# Substitutions in a nanobody designed against a collagen VII fibronectin type-III domain

The target is a fibronectin type-III domain from the human collagen alpha-1(VII) chain. Collagen VII forms the anchoring fibrils that help attach the epidermis to the dermis.

Target sequence: GPELTIQNTTAHSLLVAWRSVPGATGYRVTWRVLSGGPTQQQELGPGQGSVLLRDLEPGTDYEVTVSTLFGRSVGPATSLMARTDAS

Starting nanobody (VHH, 126 residues): QVQLVESGGGSVQAGGSLRLSCAASGNIRSLLFMGWFRQAPGKEREGVAALLTSSGKTYYADSVKGRFTVSLDNAKNTVYLQMNSLKPEDTALYYCAAGRAFLSDNLNPVNNAVYWGQGTQVTVSA

Predicted complex (target, then binder):
Amino acid sequence: GPELTIQNTTAHSLLVAWRSVPGATGYRVTWRVLSGGPTQQQELGPGQGSVLLRDLEPGTDYEVTVSTLFGRSVGPATSLMARTDAS
Amino acid sequence: QVQLVESGGGSVQAGGSLRLSCAASGNIRSLLFMGWFRQAPGKEREGVAALLTSSGKTYYADSVKGRFTVSLDNAKNTVYLQMNSLKPEDTALYYCAAGRAFLSDNLNPVNNAVYWGQGTQVTVSA
């Protein structure tokens, strides 16, 4: 899957970025609190190479997964773990 | 700003053991993970072992499972790598790494969110 970076972190957000994958029709981004809880999801278009994850808890570890989409198929994924800033 | 200082490298015969240490100082409360990476001559750097500081969950490369153990002493802010049953293919420069983001799928730090130590050489002779 696409290699992920963190462009910016605040107490309530993570800006996750990746290099666009040739041939992708989009991306699916999921995130959850690493210790447990519901998974959130957002789908992005093929020209998008970043996502701002909002409304996060401060000082909290999240798992973020970006999957490449190829039409109806879900392609390779990459997972990143990150800590938001303290309040 | 985080500083990482490794120690414990050296030479050993195959089958032997070594313990690496990495002491962290500075803004250590920002660290999501601490871990160990290695680079053999002519090869790309690879993840060896890592742990999450909040839960203590550990991750290991397949090539070292059952032989290496990563651990953290919170009181000393020091991560250790206990290396048992060493093989000549374990010969490499071993780096401590720590940071605020970690790619769990391939045991890699996120490039712009990682601090590195200077490296300590481990040499395993047949």

Residues are numbered sequentially along each chain, not by an antibody scheme. The site consists mainly of two stretches of target strand, one around T5 and I6 and the other around S79 to R83, together with nearby D61. The nanobody's CDR1 and CDR2 loops start out facing target D61, M81 and R83, while CDR3 runs along S79 to R83 and reaches across to T5 and I6.

However plausible, all structures and binding effects described here are computed, not measured. Each step modifies the baseline, the best design up to that point, and is compared with it. All substitutions are in the nanobody.

## 1. R29Y and V110L

R29 in CDR1 hydrogen-bonds through its backbone to target R83, and V110 in CDR3 rests against target T5 and L80. With tyrosine and leucine in their places, the design ranks worse and is set aside.

Y29 keeps the backbone bond. L110 contacts target T5 and I6 but leaves L80, and nanobody T53 loses its hydrogen bond to target R83. Leucine may be too long for the space valine occupies, although either substitution could be responsible.

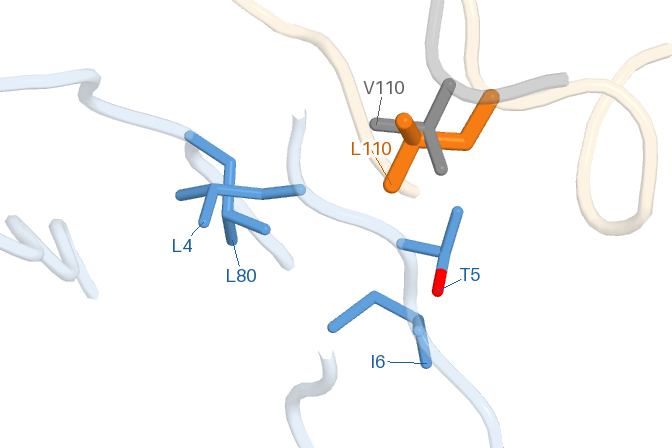
V110L beside target L4, T5, I6 and L80, with the old side chain in gray, the new one in orange and target residues in blue. Each close-up shows one of several predicted models, with close polar atoms joined by dashes; the description keeps to bonds found in a majority of the models.

## 2. L32F and V110A

L32 in CDR1 lies against target D61, M81, A82 and R83. This step enlarges it to phenylalanine and trims V110, the contact for target T5 and L80, to alanine. The pair is predicted to impair binding and is not kept.

F32 has the same neighbours as leucine, while A110 retains L80 and pairs its backbone with that of target I6. A few contacts appear elsewhere, but nanobody R29 and R100 lose their hydrogen bonds to target R83, as does N112 to target I6. The loops seem to settle differently, and the cost cannot be assigned to one substitution.

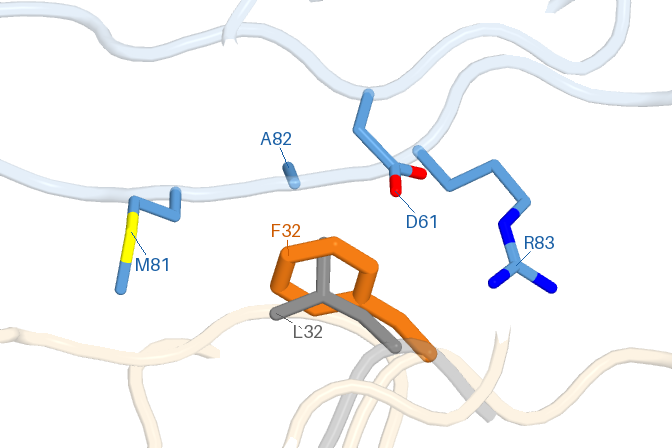
L32F with target D61, M81, A82 and R83.

## 3. S54G

S54 in CDR2 forms a hydrogen bond with target D61, and glycine removes its side chain. The ranking is essentially unchanged, so the starting design remains the baseline.

G54 only grazes target R83. Nanobody L32 loses contact with target A82, and nanobody Y59 with target M81. The serine's bond apparently contributes little, as is common for polar contacts that compete with water.

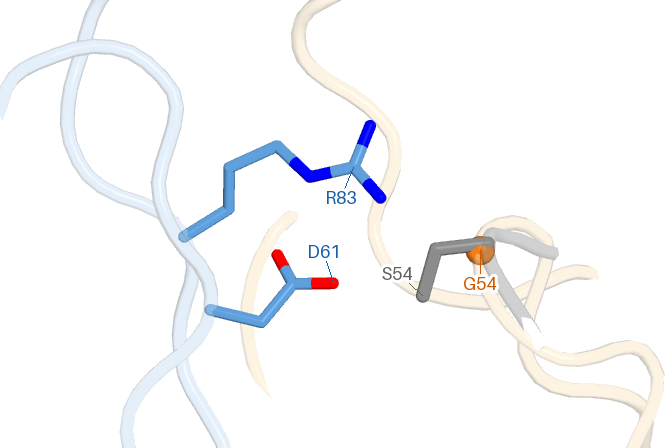
S54G near target D61 and R83.

## 4. L52P

Proline replaces L52, a CDR2 residue that sits against target M81. The variant ranks far worse, and leucine stays.

No reliable arrangement of the complex is predicted, so new contacts cannot be described. Proline removes both a branched hydrophobic side chain and a backbone NH, which could uncover the methionine and distort the start of CDR2.

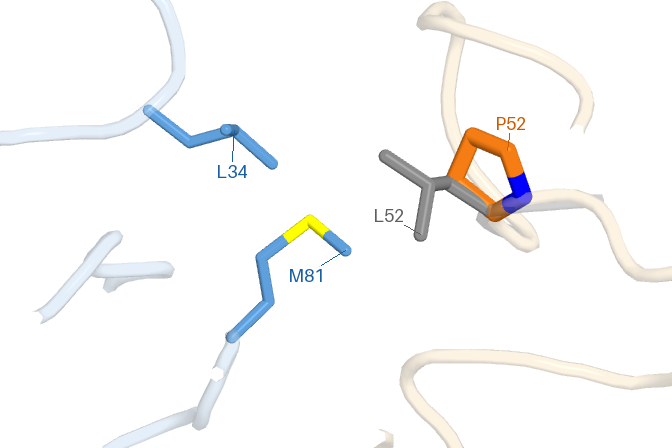
L52P with target L34 and M81.

## 5. A101I and L103S

In CDR3, A101 touches target A82 and L103 touches target L80. Enlarging the first to isoleucine while reducing the second to serine leaves predicted binding about the same, and the baseline stands.

I101 contacts target I6 and L80 instead of A82, and S103 makes only slight contact with S79 and L80. Nanobody Y59 and V110 lose their packing against target M81 and T5, respectively. The two substitutions may each be neutral, or their effects may cancel.

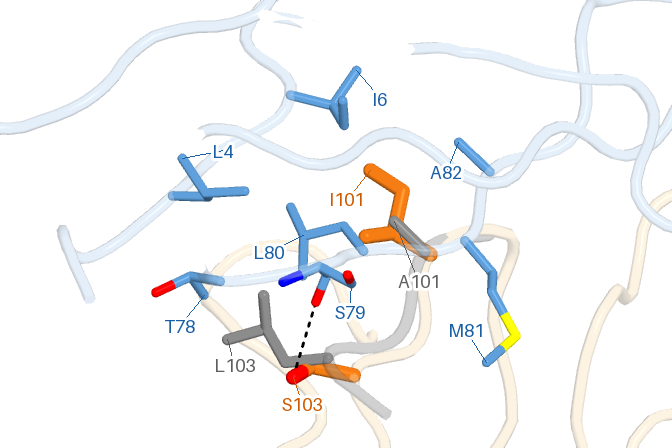
A101I and L103S among target L4, I6, T78, S79, L80, M81 and A82.

## 6. A101I

The alanine next to target A82 now becomes isoleucine with L103 left in place. This design ranks worse and is dropped.

I101 again reaches target I6 and L80, while nanobody V110 loses L80, N112 loses its bond to the I6 backbone, and Y59 leaves target M81. The larger side chain probably crowds the surface used by the later part of CDR3. Comparison with step 5 suggests that L103S offsets this cost.

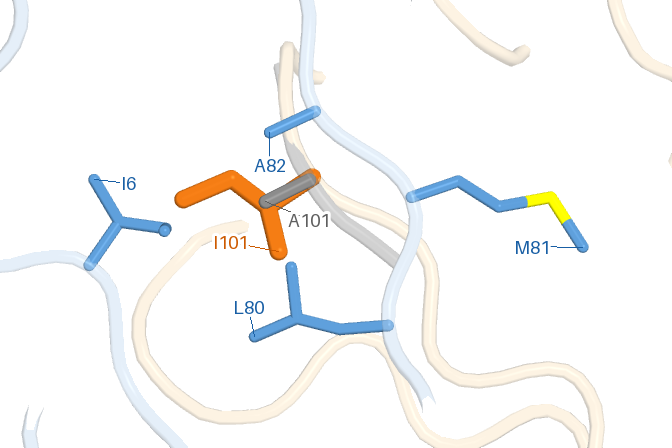
A101I with target I6, L80, M81 and A82.

## 7. L103Q and N111Y

Glutamine replaces L103, which contacts target L80, and tyrosine replaces N111, a CDR3 residue with no consistent partner on the target. The result ranks about level with the baseline, and neither substitution is carried forward.

Q103 lies against target T78, Y111 finds no lasting contact, and nanobody Y59 loses target M81. An aromatic ring that does not engage the target would be expected to add little, and the leucine at 103 appears replaceable.

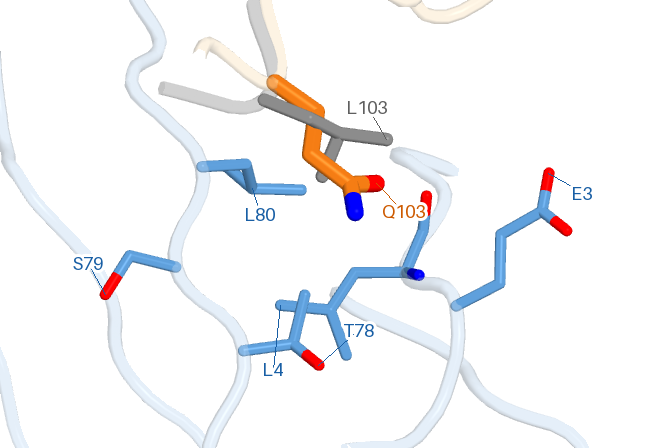
L103Q with target E3, L4, T78, S79 and L80.

## 8. R100Q and L103S

R100 in CDR3 shares a backbone-to-backbone hydrogen bond with target R83. It becomes glutamine, and L103, beside target L80, becomes serine. Together they are predicted to improve binding, and this design becomes the baseline.

Q100 preserves the backbone pairing, and S103 hydrogen-bonds to the backbone of target S79. Further along CDR3, V110 now pairs with the backbone of target I6, and N111 settles against the same residue. The bonds from nanobody T53 to target R83 and from N112 to target I6 are lost.

Removing a positive charge near target R83 may relieve repulsion, while serine suits the exposed backbone of a strand. The share of each substitution is unresolved.

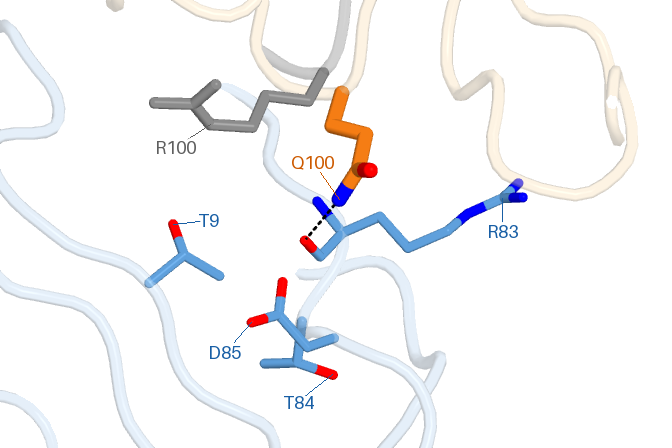
R100Q with target T9, R83, T84 and D85.

## 9. F102P and N111G

F102 in CDR3 both pairs its backbone with target M81 and lies against that residue, while N111 now contacts target I6. Changing them to proline and glycine gives a design that ranks far worse and is discarded.

The nanobody can no longer be placed on the target with confidence. Proline cannot donate a backbone hydrogen bond and may break the strand-like pairing at M81. Glycine could add to the damage by removing a contact and loosening the loop.

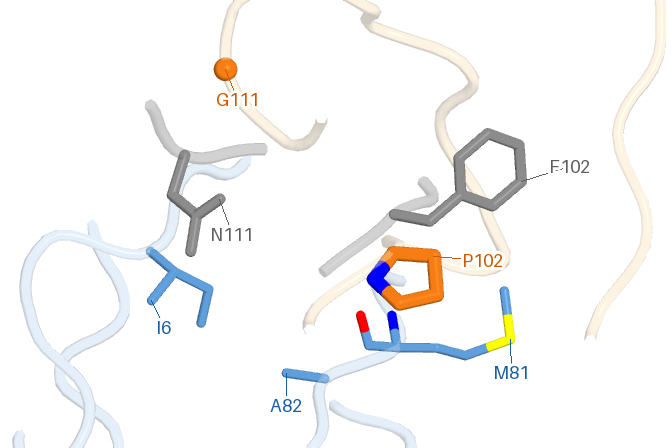
F102P and N111G, with the variant laid onto the earlier design's pose beside target I6, M81 and A82.

## 10. L32Y

In the current baseline, L32 sits against target D61, M81 and A82. Substituting tyrosine is predicted to impair binding severely, so leucine is retained.

The modelled complex is too uncertain for its contacts to be read. A plausible explanation is that the ring and its hydroxyl need more room than this part of the interface offers.

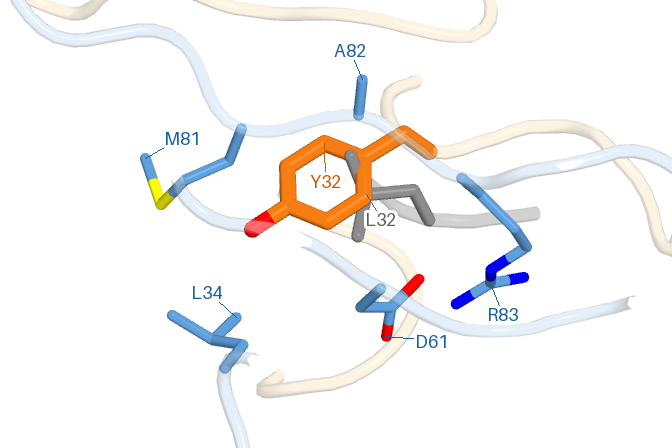
L32Y with target L34, D61, M81, A82 and R83.

## 11. L32F

The same leucine, in contact with target D61, M81 and A82, becomes phenylalanine, this time with no accompanying substitution. The variant ranks worse and is not adopted.

F32 touches target L34, D61, M81 and R83 but not A82. Nanobody Q100 gains hydrogen bonds to target T9 and D85, whereas S103 and D105 lose theirs to target S79, and N111 leaves target I6. The ring seems to fit only by shifting CDR3. Its cost is smaller than that of tyrosine, which points to an added penalty for the hydroxyl.

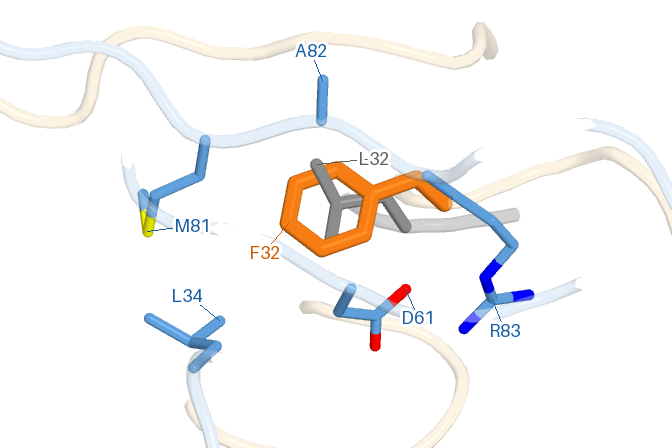
L32F with target L34, D61, M81, A82 and R83.

## 12. S54G

S54 now only skims target D61 and R83, without the hydrogen bond it made in the starting design. With glycine here the design ranks better, and S54G joins R100Q and L103S in the baseline.

G54 is just as peripheral, and the contacts change elsewhere. Nanobody T53 regains its bond to target R83, Q100 bonds to target D85, and N112 bonds to the backbone of target Q7. Meanwhile, S103 and D105 release target S79, and N111 loosens from target I6.

Glycine's flexibility may let CDR2 position T53 more favorably, though this mixed exchange does not fully explain the gain. The same substitution is neutral in step 3, so its value depends on the rest of the design.

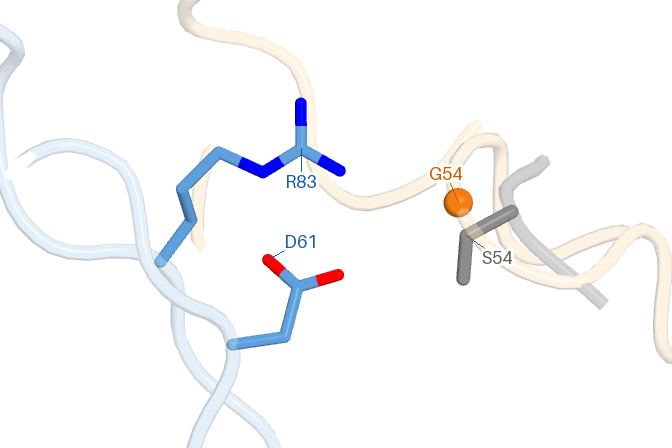
S54G beside target D61 and R83.

## 13. N111Y

N111, now in only marginal contact with target I6, is changed to tyrosine. The substitution is predicted to improve binding and is carried forward.

Y111 lies along target I6, Q7, N8 and T9 and hydrogen-bonds to the T9 backbone. Nanobody Q100 also packs against target R83, and D105 recovers its bond to target S79, while N112 loses its bond to target Q7.

Tyrosine probably suits this strand because it combines a broad, flat surface with a polar tip. It makes no such contacts in step 7, where it accompanies L103Q, which suggests that the substitutions adopted since then bring it within reach.

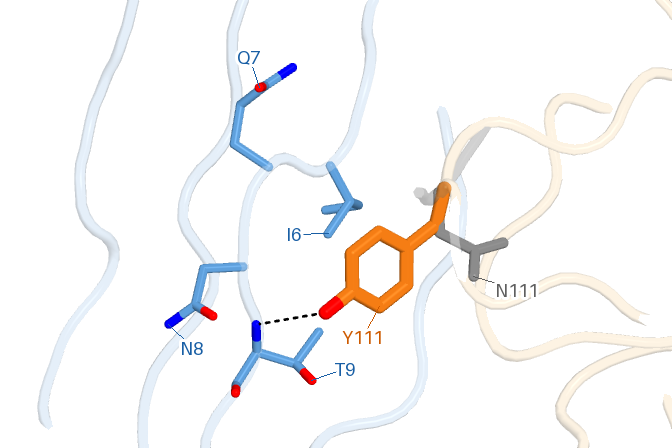
N111Y with target I6, Q7, N8 and T9.

## 14. Y111P

Proline replaces the tyrosine that covers target I6 to T9 and bonds to the T9 backbone. This design ranks far worse, and the baseline keeps Y111.

P111 merely brushes target E3. Neighbouring V110 gains contact with target T5 but loses its backbone pairing with I6, and nanobody A101 and Y59 lose target I6 and M81, respectively. The penalty likely combines the missing ring with a backbone constraint that draws the loop off the strand.

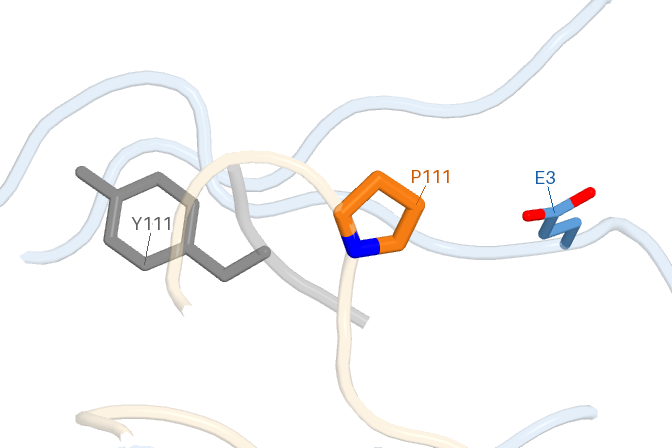
Y111P near target E3, with the old binder laid onto the new pose.

## 15. S30R and V110P

S30 in CDR1, at the fringe of target R83, becomes arginine. V110, which pairs with the backbone of target I6 and rests on L80, becomes proline. A large loss of binding is predicted, and neither substitution is kept.

R30 remains at the fringe. P110 touches target T5 and L80 but lacks the backbone bond to I6. Nanobody N112 bonds to I6 instead, while Y111 loses its packing there, D105 releases target S79 and Y59 leaves target M81. Proline's missing NH is a likely cause, although a new positive charge near target R83 may also contribute.

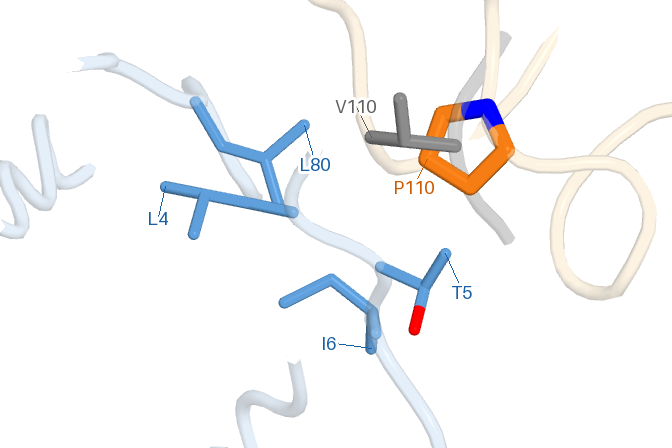
V110P with target L4, T5, I6 and L80.

## 16. N106D and Y111P

N106 in CDR3, which scarcely reaches target E3, becomes aspartate, and Y111, spread along target I6 to T9, becomes proline. The combination ranks far worse and leaves the baseline unchanged.

D106 has no stable target contact, and P111 touches target T5 alone. As in step 14, nanobody V110 loses its backbone bond to target I6, and A101 its packing there. Y111P is sufficient for a large drop by itself, so the step says little about aspartate, even though repulsion from target E3 is conceivable.

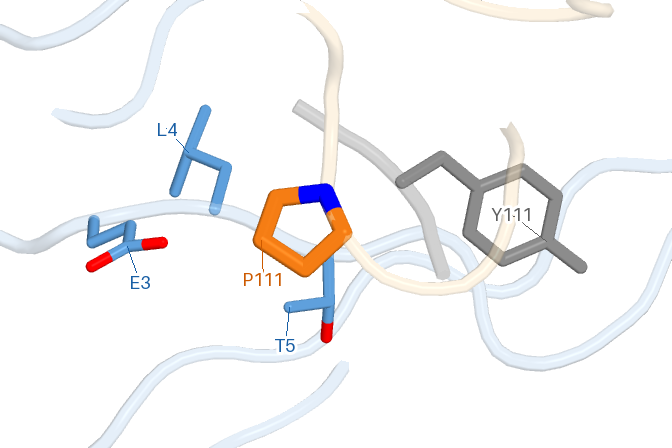
Y111P near target E3, L4 and T5, with the old binder laid onto the new pose.

## 17. L32E

Glutamate takes the place of L32 against target D61, M81 and A82. It is predicted to impair binding greatly and is not retained.

No dependable binding geometry emerges. If the nanobody kept its position, a carboxylate would sit close to acidic D61 and be partly shielded from water by M81 and A82, both of which are likely to be unfavorable.

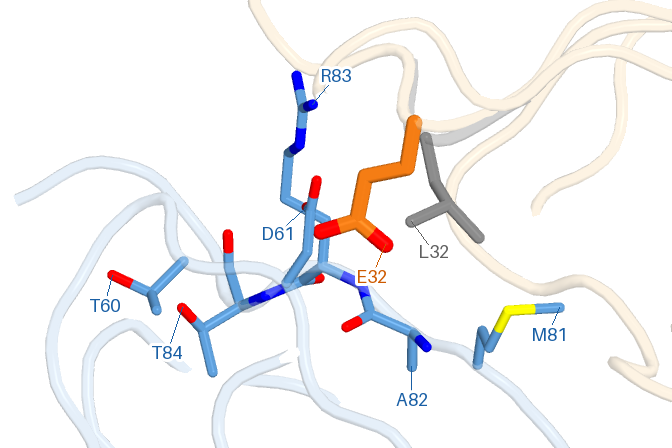
L32E, with the variant laid onto the earlier design's pose beside target T60, D61, M81, A82, R83 and T84.

## 18. T53A and S104D

T53 in CDR2 hydrogen-bonds to target R83, and S104 in CDR3 makes glancing contact with target M81. With alanine and aspartate at these positions, the design ranks far worse and is set aside.

A53 has no persistent contact, and D104 stays at the edge of M81. Nanobody D105 and Y111 lose their bonds to the backbones of target S79 and T9, and Y59 loses target M81. The missing threonine hydroxyl may matter, but step 8 ranks better despite losing the same bond. A negative charge next to nanobody D105 could also disturb CDR3, and the two effects cannot be separated.

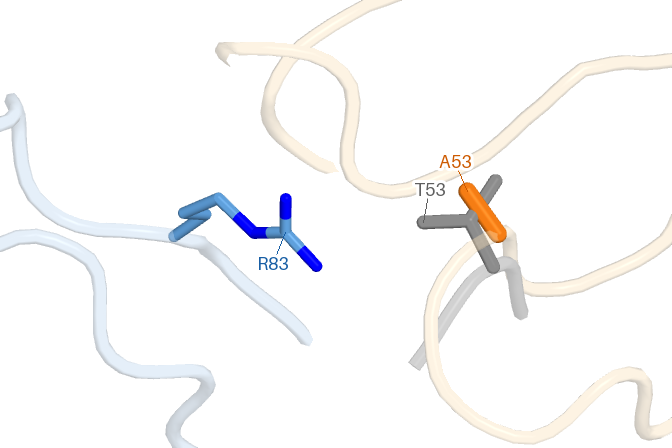
T53A with target R83.

## 19. L32V

Valine replaces L32, shortening the side chain that meets target D61, M81 and A82 while keeping it hydrophobic. The variant ranks far worse, and leucine remains.

The prediction yields no trustworthy placement of the nanobody. Valine branches closer to the backbone and may fail to reach the surface that leucine covers. Taken with the phenylalanine, tyrosine and glutamate variants, this suggests that position 32 depends on shape as well as hydrophobicity.

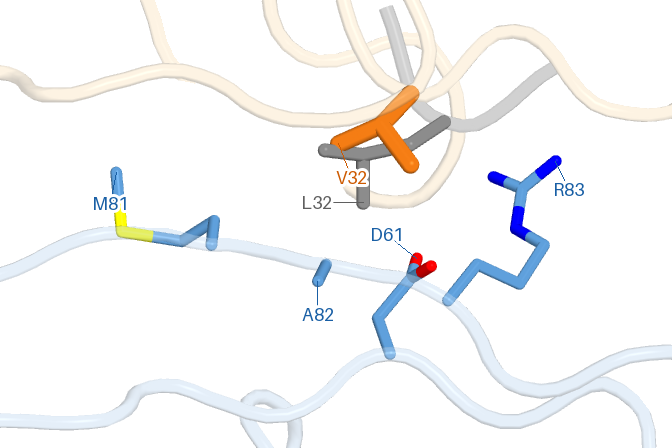
L32V with target D61, M81, A82 and R83.

## The best design and what the target favors

The best design is the baseline established in step 13, carrying S54G, R100Q, L103S and N111Y. It ranks far better than the starting nanobody, and its interface is predicted with confidence.

Final sequence: QVQLVESGGGSVQAGGSLRLSCAASGNIRSLLFMGWFRQAPGKEREGVAALLTGSGKTYYADSVKGRFTVSLDNAKNTVYLQMNSLKPEDTALYYCAAGQAFSSDNLNPVYNAVYWGQGTQVTVSA

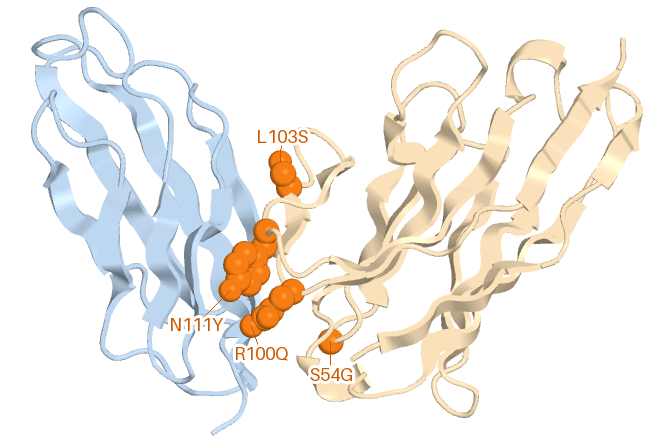
The whole final complex, with the target in pale blue, the nanobody in pale orange and the side chains that differ from the start as orange spheres.

The predictions favor a CDR3 that recognizes the target's backbone. Nanobody Q100, F102 and V110 pair their main chains with target R83, M81 and I6, while S103 and D105 bond to the backbone of target S79. Neutral polar residues are favored together at 100 and 103, with the glutamine also reaching target T9 and D85. In that setting, glycine is preferred at 54, and tyrosine at 111 then extends the interface along target I6 to T9.

Around target M81, the predictions favor closely fitted hydrophobic side chains: leucine at nanobody position 32 over every alternative tried, leucine over proline at 52, and a small residue at 101. Target R83 is met by the backbones of nanobody R29 and L31 and by T53, which is best left able to hydrogen-bond.

The predictions argue against aromatic, shorter or acidic replacements for L32, against added bulk at 101 on its own, and against proline in the contacting loops. Every design with proline at 52, 102, 110 or 111 ranks far worse, although only at 52 and 111 is it tested alone.